The starting design is a 73-residue minibinder that rests its first helix and part of its sheet against a largely helical patch of a DRTGG domain-containing protein from Acidobacteriota.

Target sequence: MLLRSIVALLDCEVICGHEVLDIEVPFCFAADLMSDVLAFSAPDSLLITGLTSVQSVHTAHVADCRGILFVSGKQPSPEALKLARDNSIPLLATAHSMADSCGILLHHGLSPASKA

Starting binder sequence: MRRINADGFDEEEFKRIMRELARRLAADPEPRPKPGGAVVLEDKGYQYWLIVEEDNTLRFEVYDPDGELIVYN

Predicted complex (target, then binder):
Amino acid sequence: MLLRSIVALLDCEVICGHEVLDIEVPFCFAADLMSDVLAFSAPDSLLITGLTSVQSVHTAHVADCRGILFVSGKQPSPEALKLARDNSIPLLATAHSMADSCGILLHHGLSPASKA
Amino acid sequence: MRRINADGFDEEEFKRIMRELARRLAADPEPRPKPGGAVVLEDKGYQYWLIVEEDNTLRFEVYDPDGELIVYN
């Protein structure tokens, strides 16, 4: 699924990374605990999170995430935004909750990334 | 990530090792119930640390073969 399609489905604000909206996003992974993101997400996942601190961006970089979607109308901290720009990581925001965001994306065929 | 004298640092290997350390931490049900858990792996003389702070903040640290800190967040 294109990142641009995710933006449309969830009525996202594109906070940064407008230049890469045509990338393919094969998976999503929803978590607020970043150690779970590292342990269980697949590379190339969209990270879906309510964690707005710079830690989410550090983790997304280390985990090779394709971007971050902030849920429930949350916005990244200024420090998170700076790091995301420095690492070319697209940041999106949606008013949808984490559960609604996951439900909409899975309904439209995005695969959850989980390795048991 | 801050890098100091990191000429021998392999970022792709770092990412692979951090995932492995996170999996080890998640698979360990109760041997370390204390806050601020840490796991370490040594590879080719480098030490890779994944540290979980009491507030669940993650720290990444890499030490070179001489014991010098060369990468951290």
């Amino acid at each position: 699924m294109l990142l641009r399609s995710i933006v449309a489905l969830l009525d996202c604000e594109v906070i940064c990374g407008h230049e890469v909206l045509d990338i393919e996003v094969p998976f999503c992974f929803a978590a607020d605990l970043m150690s779970d993101v590292l342990a269980f997400s697949a590379p190339d996942s969209l990270l879906i999170t309510g964690l707005t601190s710079v830690q989410s961006v550090h983790t997304a970089h280390v985990a090779d995430c394709r971007g971050i979607l902030f849920v429930s109308g949350k916005q990244p901290s200024p420090e998170a935004l700076k790091l995301a720009r420095d690492n070319s990581i697209p940041l999106l925001a949606t008013a949808h909750s984490m559960a609604d965001s996951c439900g909409i994306l899975l309904h439209h065929g995005l695969s959850p990334a989980s390795k048991a | 990530m801050r890098r100091i004298n990191a000429d021998g640092f392999d970022e792709e290997e770092f990412k692979r090792i951090m995932r492995e350390l996170a999996r080890r931490l998640a698979a360990d049900p109760e041997p370390r119930p204390k806050p601020g858990g840490a796991v370490v792996l040594e590879d080719k003389g480098y030490q890779y640390w994944l540290i979980v702070e009491e507030d669940n903040t993650l720290r990444f640290e890499v030490y070179d073969p001489d014991g010098e800190l060369i990468v951290y967040n």

Nothing here has been tested at the bench: the structures and all changes in binding are computed.

On the binder's helix, Phe14, Lys15 and Met18 gather around target Val62, while Arg19, Ala22, Arg23 and Ala26 follow the target stretch from Leu38 to Ser41. From the sheet, binder Leu58 and Phe60 reach target Leu38. Each mutant is compared with the baseline, the best design so far, which at first is this one. Mutations always refer to the binder.

If M1S, K15R, T57K and L58H are made, does binding suffer? Yes, it is predicted to suffer badly, and the mutant finds no reliable placement. Binder Leu58 normally nestles against target Met34, Ser35 and Leu38, a mostly greasy site that may suit polar histidine poorly. The accompanying mutations could also contribute.

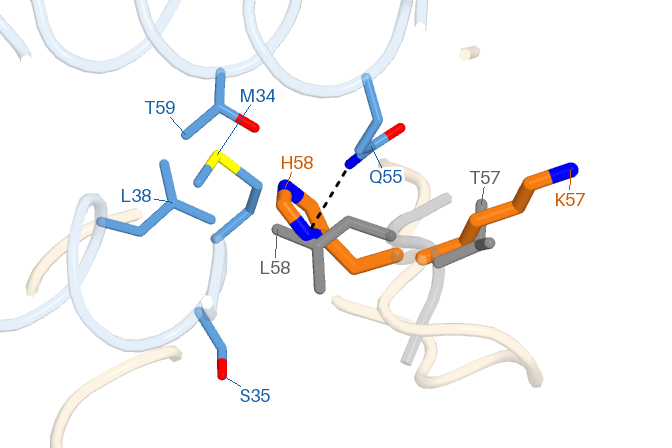
L58H and T57K near target Met34, Leu38 and Gln55, with old side chains gray, new ones orange and target residues blue. These views use one predicted model apiece and draw its polar contacts as dashes; the discussion ignores those that don't recur across predictions.

Are F14M, K15L and A22I likely to hurt the interaction? Yes, severe harm is predicted, with no convincing complex. Leucine cannot reproduce the salt bridge from binder Lys15 to target Asp64, and isoleucine may crowd the space that Ala22 occupies against target Leu38 and Ala39.

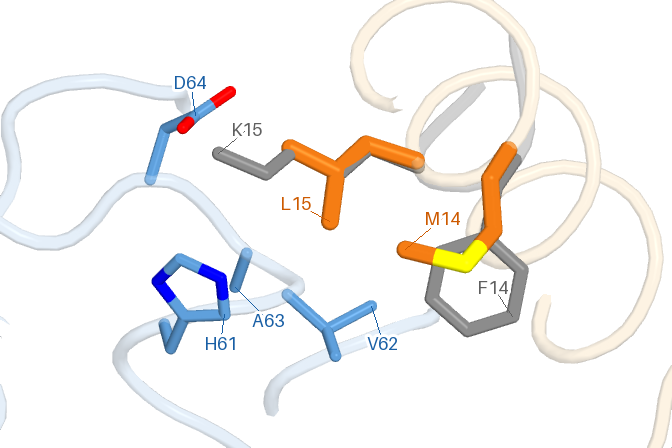
K15L and F14M, overlaid on the baseline pose, beside target His61, Val62 and Asp64.

With M18W, R19S and A22M, is binding increased, decreased or unchanged? Greatly decreased, by prediction, and the docking becomes uncertain. Binder Arg19 hydrogen-bonds to the backbone of target Leu38, Ser41 and Ala63, a network too wide for serine to span. Positions 18 and 22 also gain bulk facing the target.

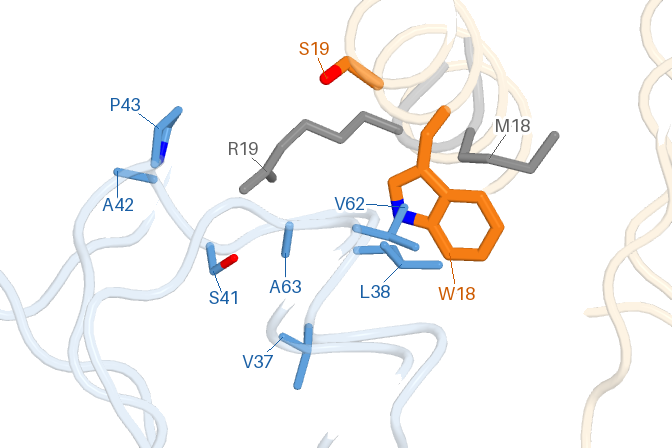
R19S and M18W, overlaid on the baseline pose, near target Leu38, Ser41, Val62 and Ala63.

Would binding suffer with M18P, A26K, F60M and N73H? Yes, the model expects a large loss and cannot settle on a pose. Proline at 18 probably disrupts the binding helix, while methionine removes the ring that binder Phe60 sets against target Leu38 and Val62.

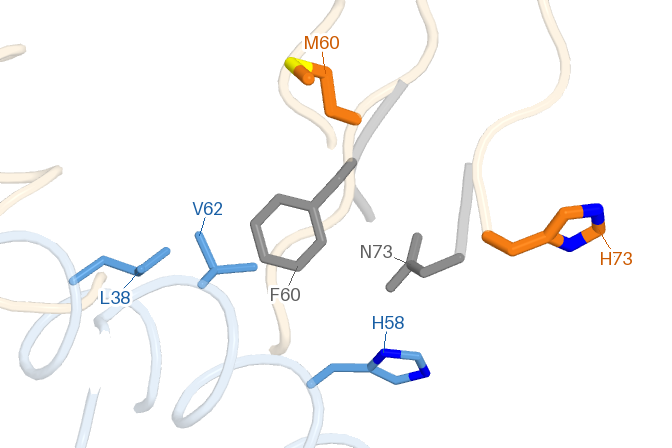
F60M and N73H, overlaid on the baseline pose, by target Leu38, His58 and Val62.

Can you tell whether K15V, R19Y, R23E and F60I hurt the interaction? They are expected to hurt it greatly, leaving no dependable fit. Glutamate at 23 could in principle complement target Lys115, but the mutant also gives up the Lys15 salt bridge and the Arg19 side chain, which may matter far more.

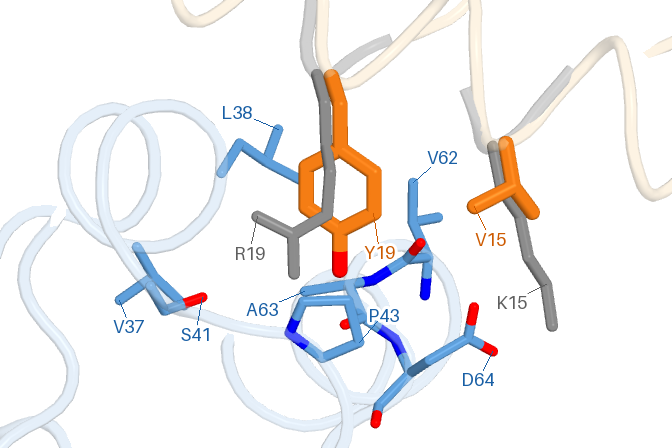
R19Y and K15V, overlaid on the baseline pose, near target Leu38, Ser41, Ala63 and Asp64.

How would you classify the effect of K15H, R19Q and A26L on binding? As a steep predicted decrease, with the binder's position unresolved. Histidine and glutamine can form hydrogen bonds, but they are shorter and largely uncharged. Polarity alone may not replace the reach of binder Lys15 and Arg19, although leucine beside target Phe40 could share the blame.

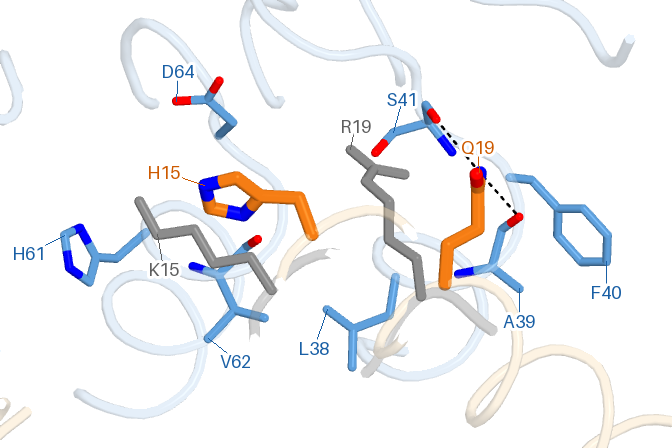
R19Q and K15H with target Leu38, Ser41, His61 and Asp64.

If R23M, L50I, T57W and N73R are introduced, is binding weakened? Yes, heavily, according to the model, though the mutant still docks. Binder Met23 touches target Ala39 but loses arginine's hydrogen bond to its backbone. Trp57 and Arg73 only graze target Gln55 and His58, respectively. Hydrogen bonds from binder Glu11 to target His61 and from binder Arg19 to target Ser41 also go, suggesting a wider loosening.

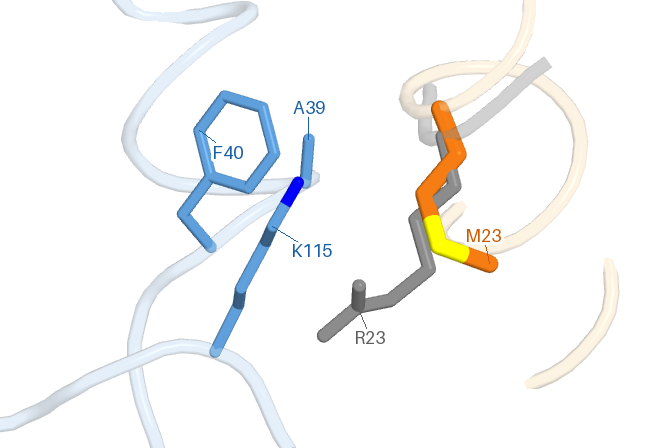
R23M beside target Ala39, Phe40 and Lys115.

Should we expect M18L, R19K, R23Q and F60V to harm the interaction? Yes, the predicted harm is large, and no trustworthy arrangement emerges. Lysine keeps the charge at 19 but lacks arginine's broad fan of hydrogen-bond donors. Valine at 60 also offers target Leu38 and Val62 much less surface than phenylalanine.

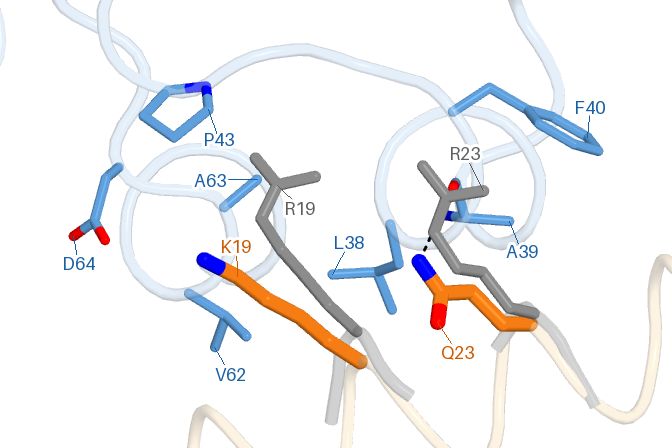
R19K and R23Q near target Leu38, Ala39 and Ala63.

Do E12P, K15R and L58R raise binding, lower it or leave it alone? They lower it sharply in the prediction, which yields no clear binding mode. Removing binder Glu12 should ease repulsion from target Asp64, but proline can strain a helix. Arginine at 58 also brings a charge toward nonpolar target Met34 and Leu38.

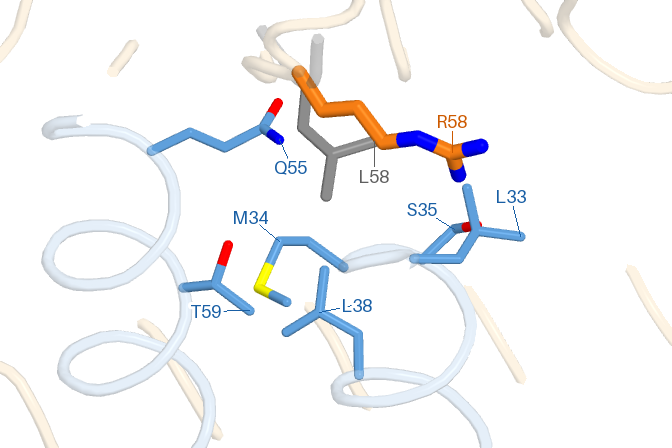
L58R, overlaid on the baseline pose, among target Met34, Ser35, Leu38 and Gln55.

If the binder takes E12V, A26I and L58F, does binding suffer? Yes, considerably in the model, although a complex still forms. Binder Val12 removes the like charge near target Asp64, and Ile26 keeps contact with target Phe40. Phe58 reaches target Met34, Leu38, Gln55 and Thr59, but the Ser35 contact and the backbone hydrogen bond to Gln55 disappear. These contacts do not fully explain so large a drop.

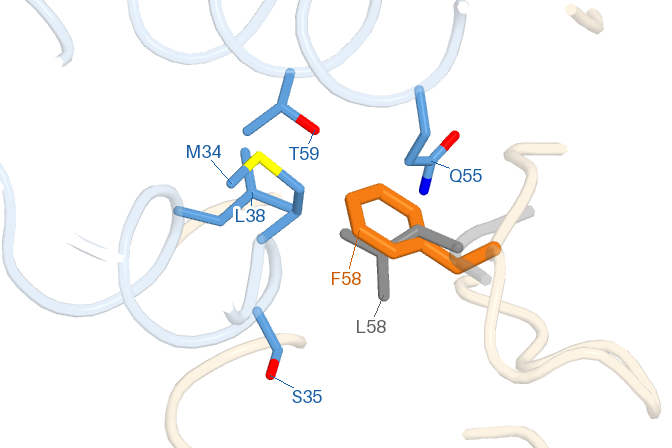
L58F among target Met34, Ser35, Leu38, Gln55 and Thr59.

Is the combination E11Y, F14W, K15T and N73L likely to hurt? Yes, it is computed to be far worse, with no assured placement. It replaces binder Glu11, which hydrogen-bonds to target His61, and removes the salt bridge to target Asp64. Larger rings at 11 and 14 may also crowd this end of the site.

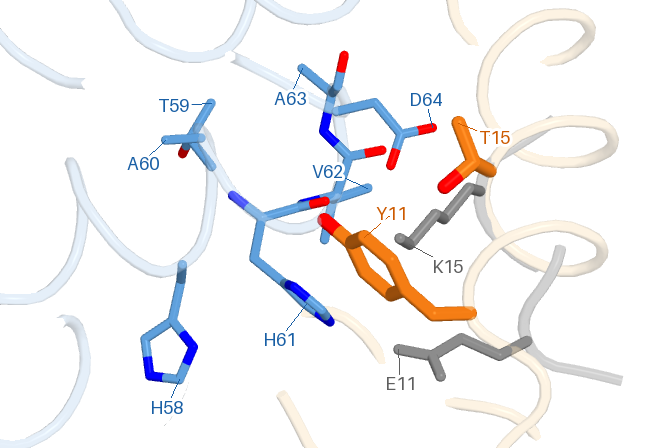
E11Y and K15T, overlaid on the baseline pose, near target His61, Val62 and Asp64.

Is binding stronger, weaker or the same with F14Y and A26F? Much weaker, the model predicts, and the pose is in doubt. Tyrosine adds a hydroxyl where binder Phe14 meets nonpolar target Val62, and phenylalanine may be too large for the place Ala26 holds beside target Phe40. Either could be responsible.

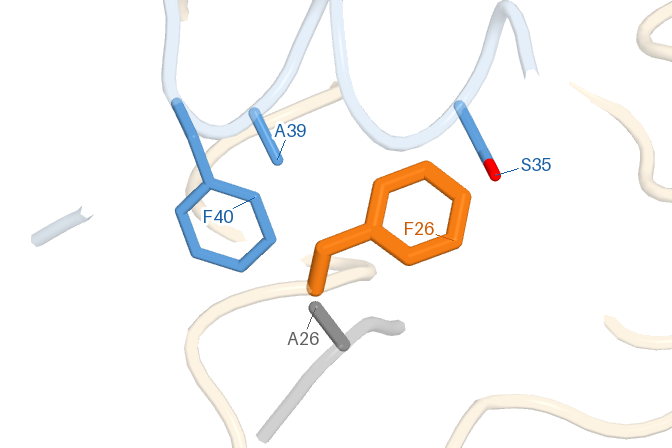
A26F next to target Ser35, Ala39 and Phe40.

Would R32Q, T57A, L58V and N73A cost the design any binding? No, predicted binding improves, and this mutant becomes the baseline. Binder Ala57 and Ala73 keep their contacts with target Gln55 and His58, respectively. Val58 touches only target Ser35, giving up leucine's other contacts and the backbone bond to Gln55. However, binder Asn56 gains a hydrogen bond to the backbone of target Asp32 and a backbone-to-backbone bond with target Met34. Smaller side chains may let this loop settle closer, though no mutation is tested alone.

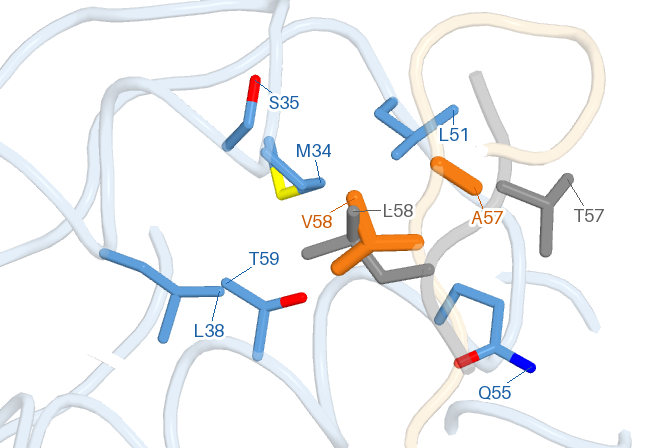
L58V and T57A near target Met34, Ser35, Leu38 and Gln55.

Are E11T and A22Q likely to damage the interaction? Yes, the expected damage is severe, and the mutant has no secure pose. Threonine may be too short to keep the hydrogen bond to target His61, while glutamine puts a longer, polar group where alanine fits against target Leu38 and Ala39.

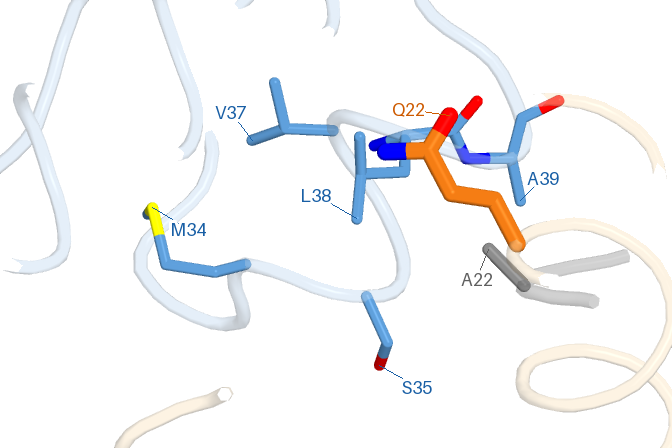
A22Q, overlaid on the baseline pose, by target Ser35, Leu38 and Ala39.

Where do Y46R, E54P and F60L leave binding: up, down or level? Down, by prediction. Binder Leu60 still meets target Leu38 and Val62 but loses the contact that Phe60 makes with target His58 in this baseline. Binder Val58 gains target Met34, apparently without compensating. Positions 46 and 54 have no lasting target contact, though they could affect the fold.

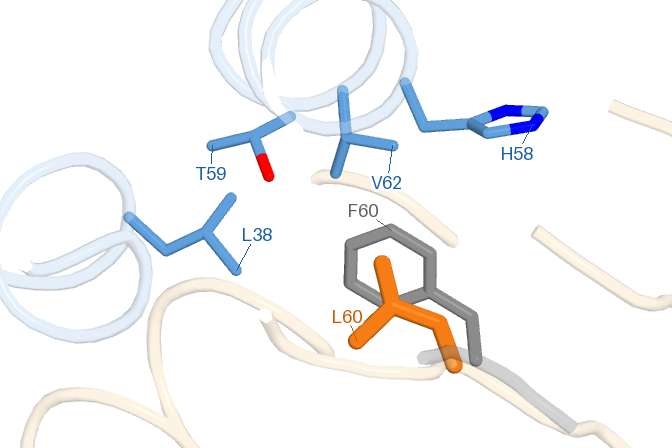
F60L among target Leu38, His58, Thr59 and Val62.

If A22G, A26V and P33A are made, does binding suffer? No, it is predicted to improve, and all are carried into the new baseline. Binder Gly22 only brushes the target, while Val26 extends alanine's contact with target Phe40 to Ser35 and Ala39. Binder Leu25 now meets target Ser35, and binder Leu50 meets target Leu38, although Arg23 loses its hydrogen bond to target Ala39. Trimming 22 while modestly filling out 26 may seat the helix more snugly. Ala33 makes no consistent contact.

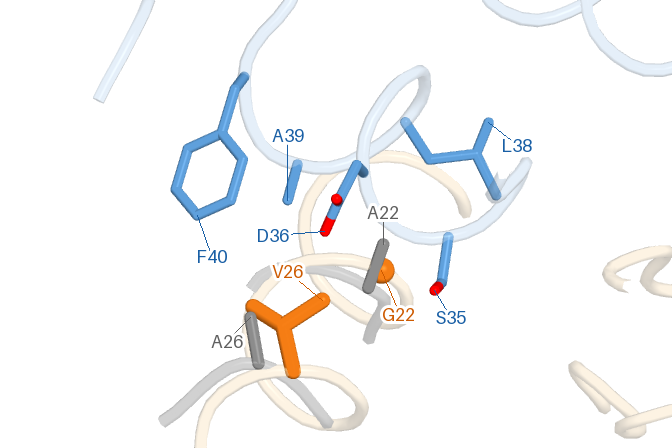
A26V and A22G along target Ser35, Leu38, Ala39 and Phe40.

Could you say whether P31V and N56G hurt the interaction? They are expected to help, and the baseline takes both. Binder Gly56 keeps the backbone bond with target Met34 but sheds asparagine's contacts with target Asp32 and Leu33, and binder Val58 loses target Ser35. Position 31 stays clear of the target. The contacts do not explain the gain, though glycine may relieve strain in the loop.

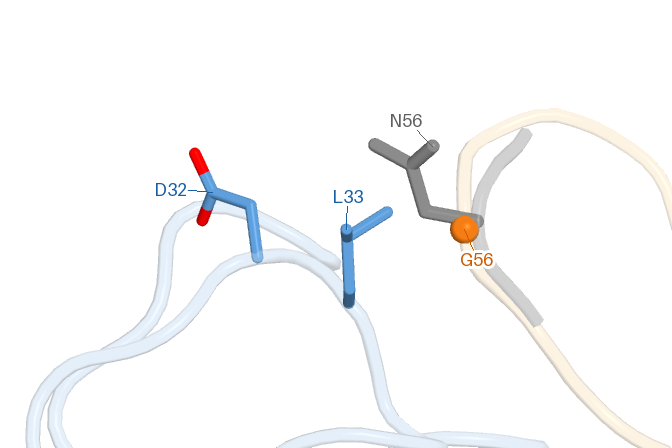
N56G beside target Asp32 and Leu33.

Do R3I and G22V increase binding, decrease it or leave it unchanged? They decrease it greatly in the model, which no longer places the binder reliably. Binder Arg3 only skims target Asn87, so the likelier cause is branched valine at 22, where glycine lies close to target Ser35, Leu38 and Ala39.

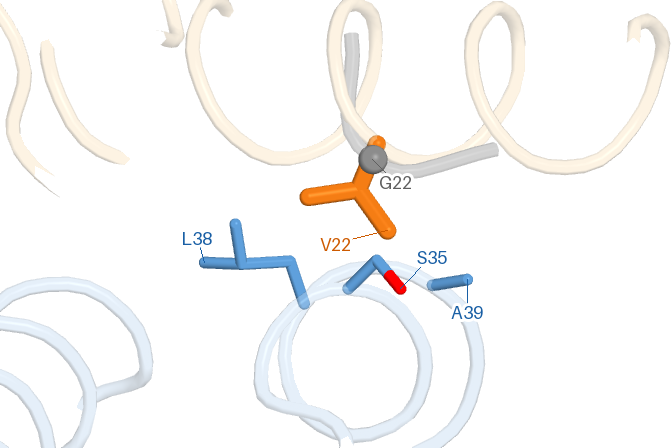
G22V, overlaid on the baseline pose, against target Ser35, Leu38 and Ala39.

The best design overall is the P31V and N56G mutant, which also carries A22G, A26V, R32Q, P33A, T57A, L58V and N73A. It is predicted to bind far better than the start, with a confidently modelled interface. In this complex, binder Gln32 hydrogen-bonds to target Ser35, and binder Val58 rests against target Met34.

Final binder sequence: MRRINADGFDEEEFKRIMRELGRRLVADPEVQAKPGGAVVLEDKGYQYWLIVEEDGAVRFEVYDPDGELIVYA

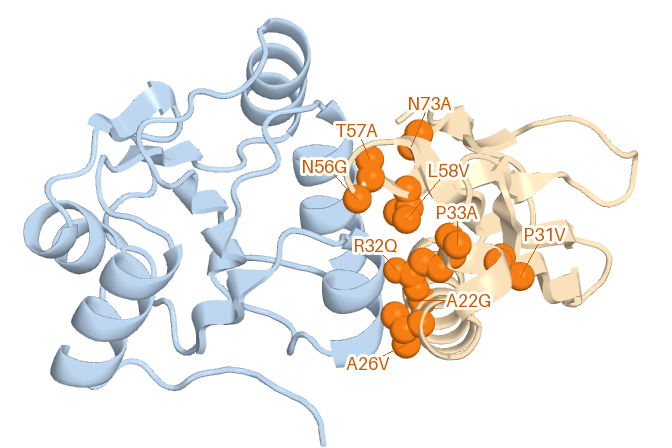
The whole final complex, with the target pale blue, the binder pale orange and side chains that differ from the start as orange spheres.

The predictions favor a binder that covers target Leu38 and Val62 with nonpolar side chains, chiefly Phe14, Met18, Leu50 and Phe60. Around these they favor binder Arg19 bonding to the target backbone, Lys15 pairing with target Asp64, and Glu11 bonding to target His61. Every mutant that replaces one of these polar residues fares far worse, though always with other mutations present.

Elsewhere the predictions favor compact side chains: glycine or alanine at binder position 22, valine at 26 against target Phe40, valine at 58, alanine at 57 and 73, and glycine at 56, whose backbone pairs with target Met34. They argue against anything larger than alanine at 22, bulk beyond valine at 26, polar or aromatic residues at 58, loss of the ring at 60, and proline within the binding helix.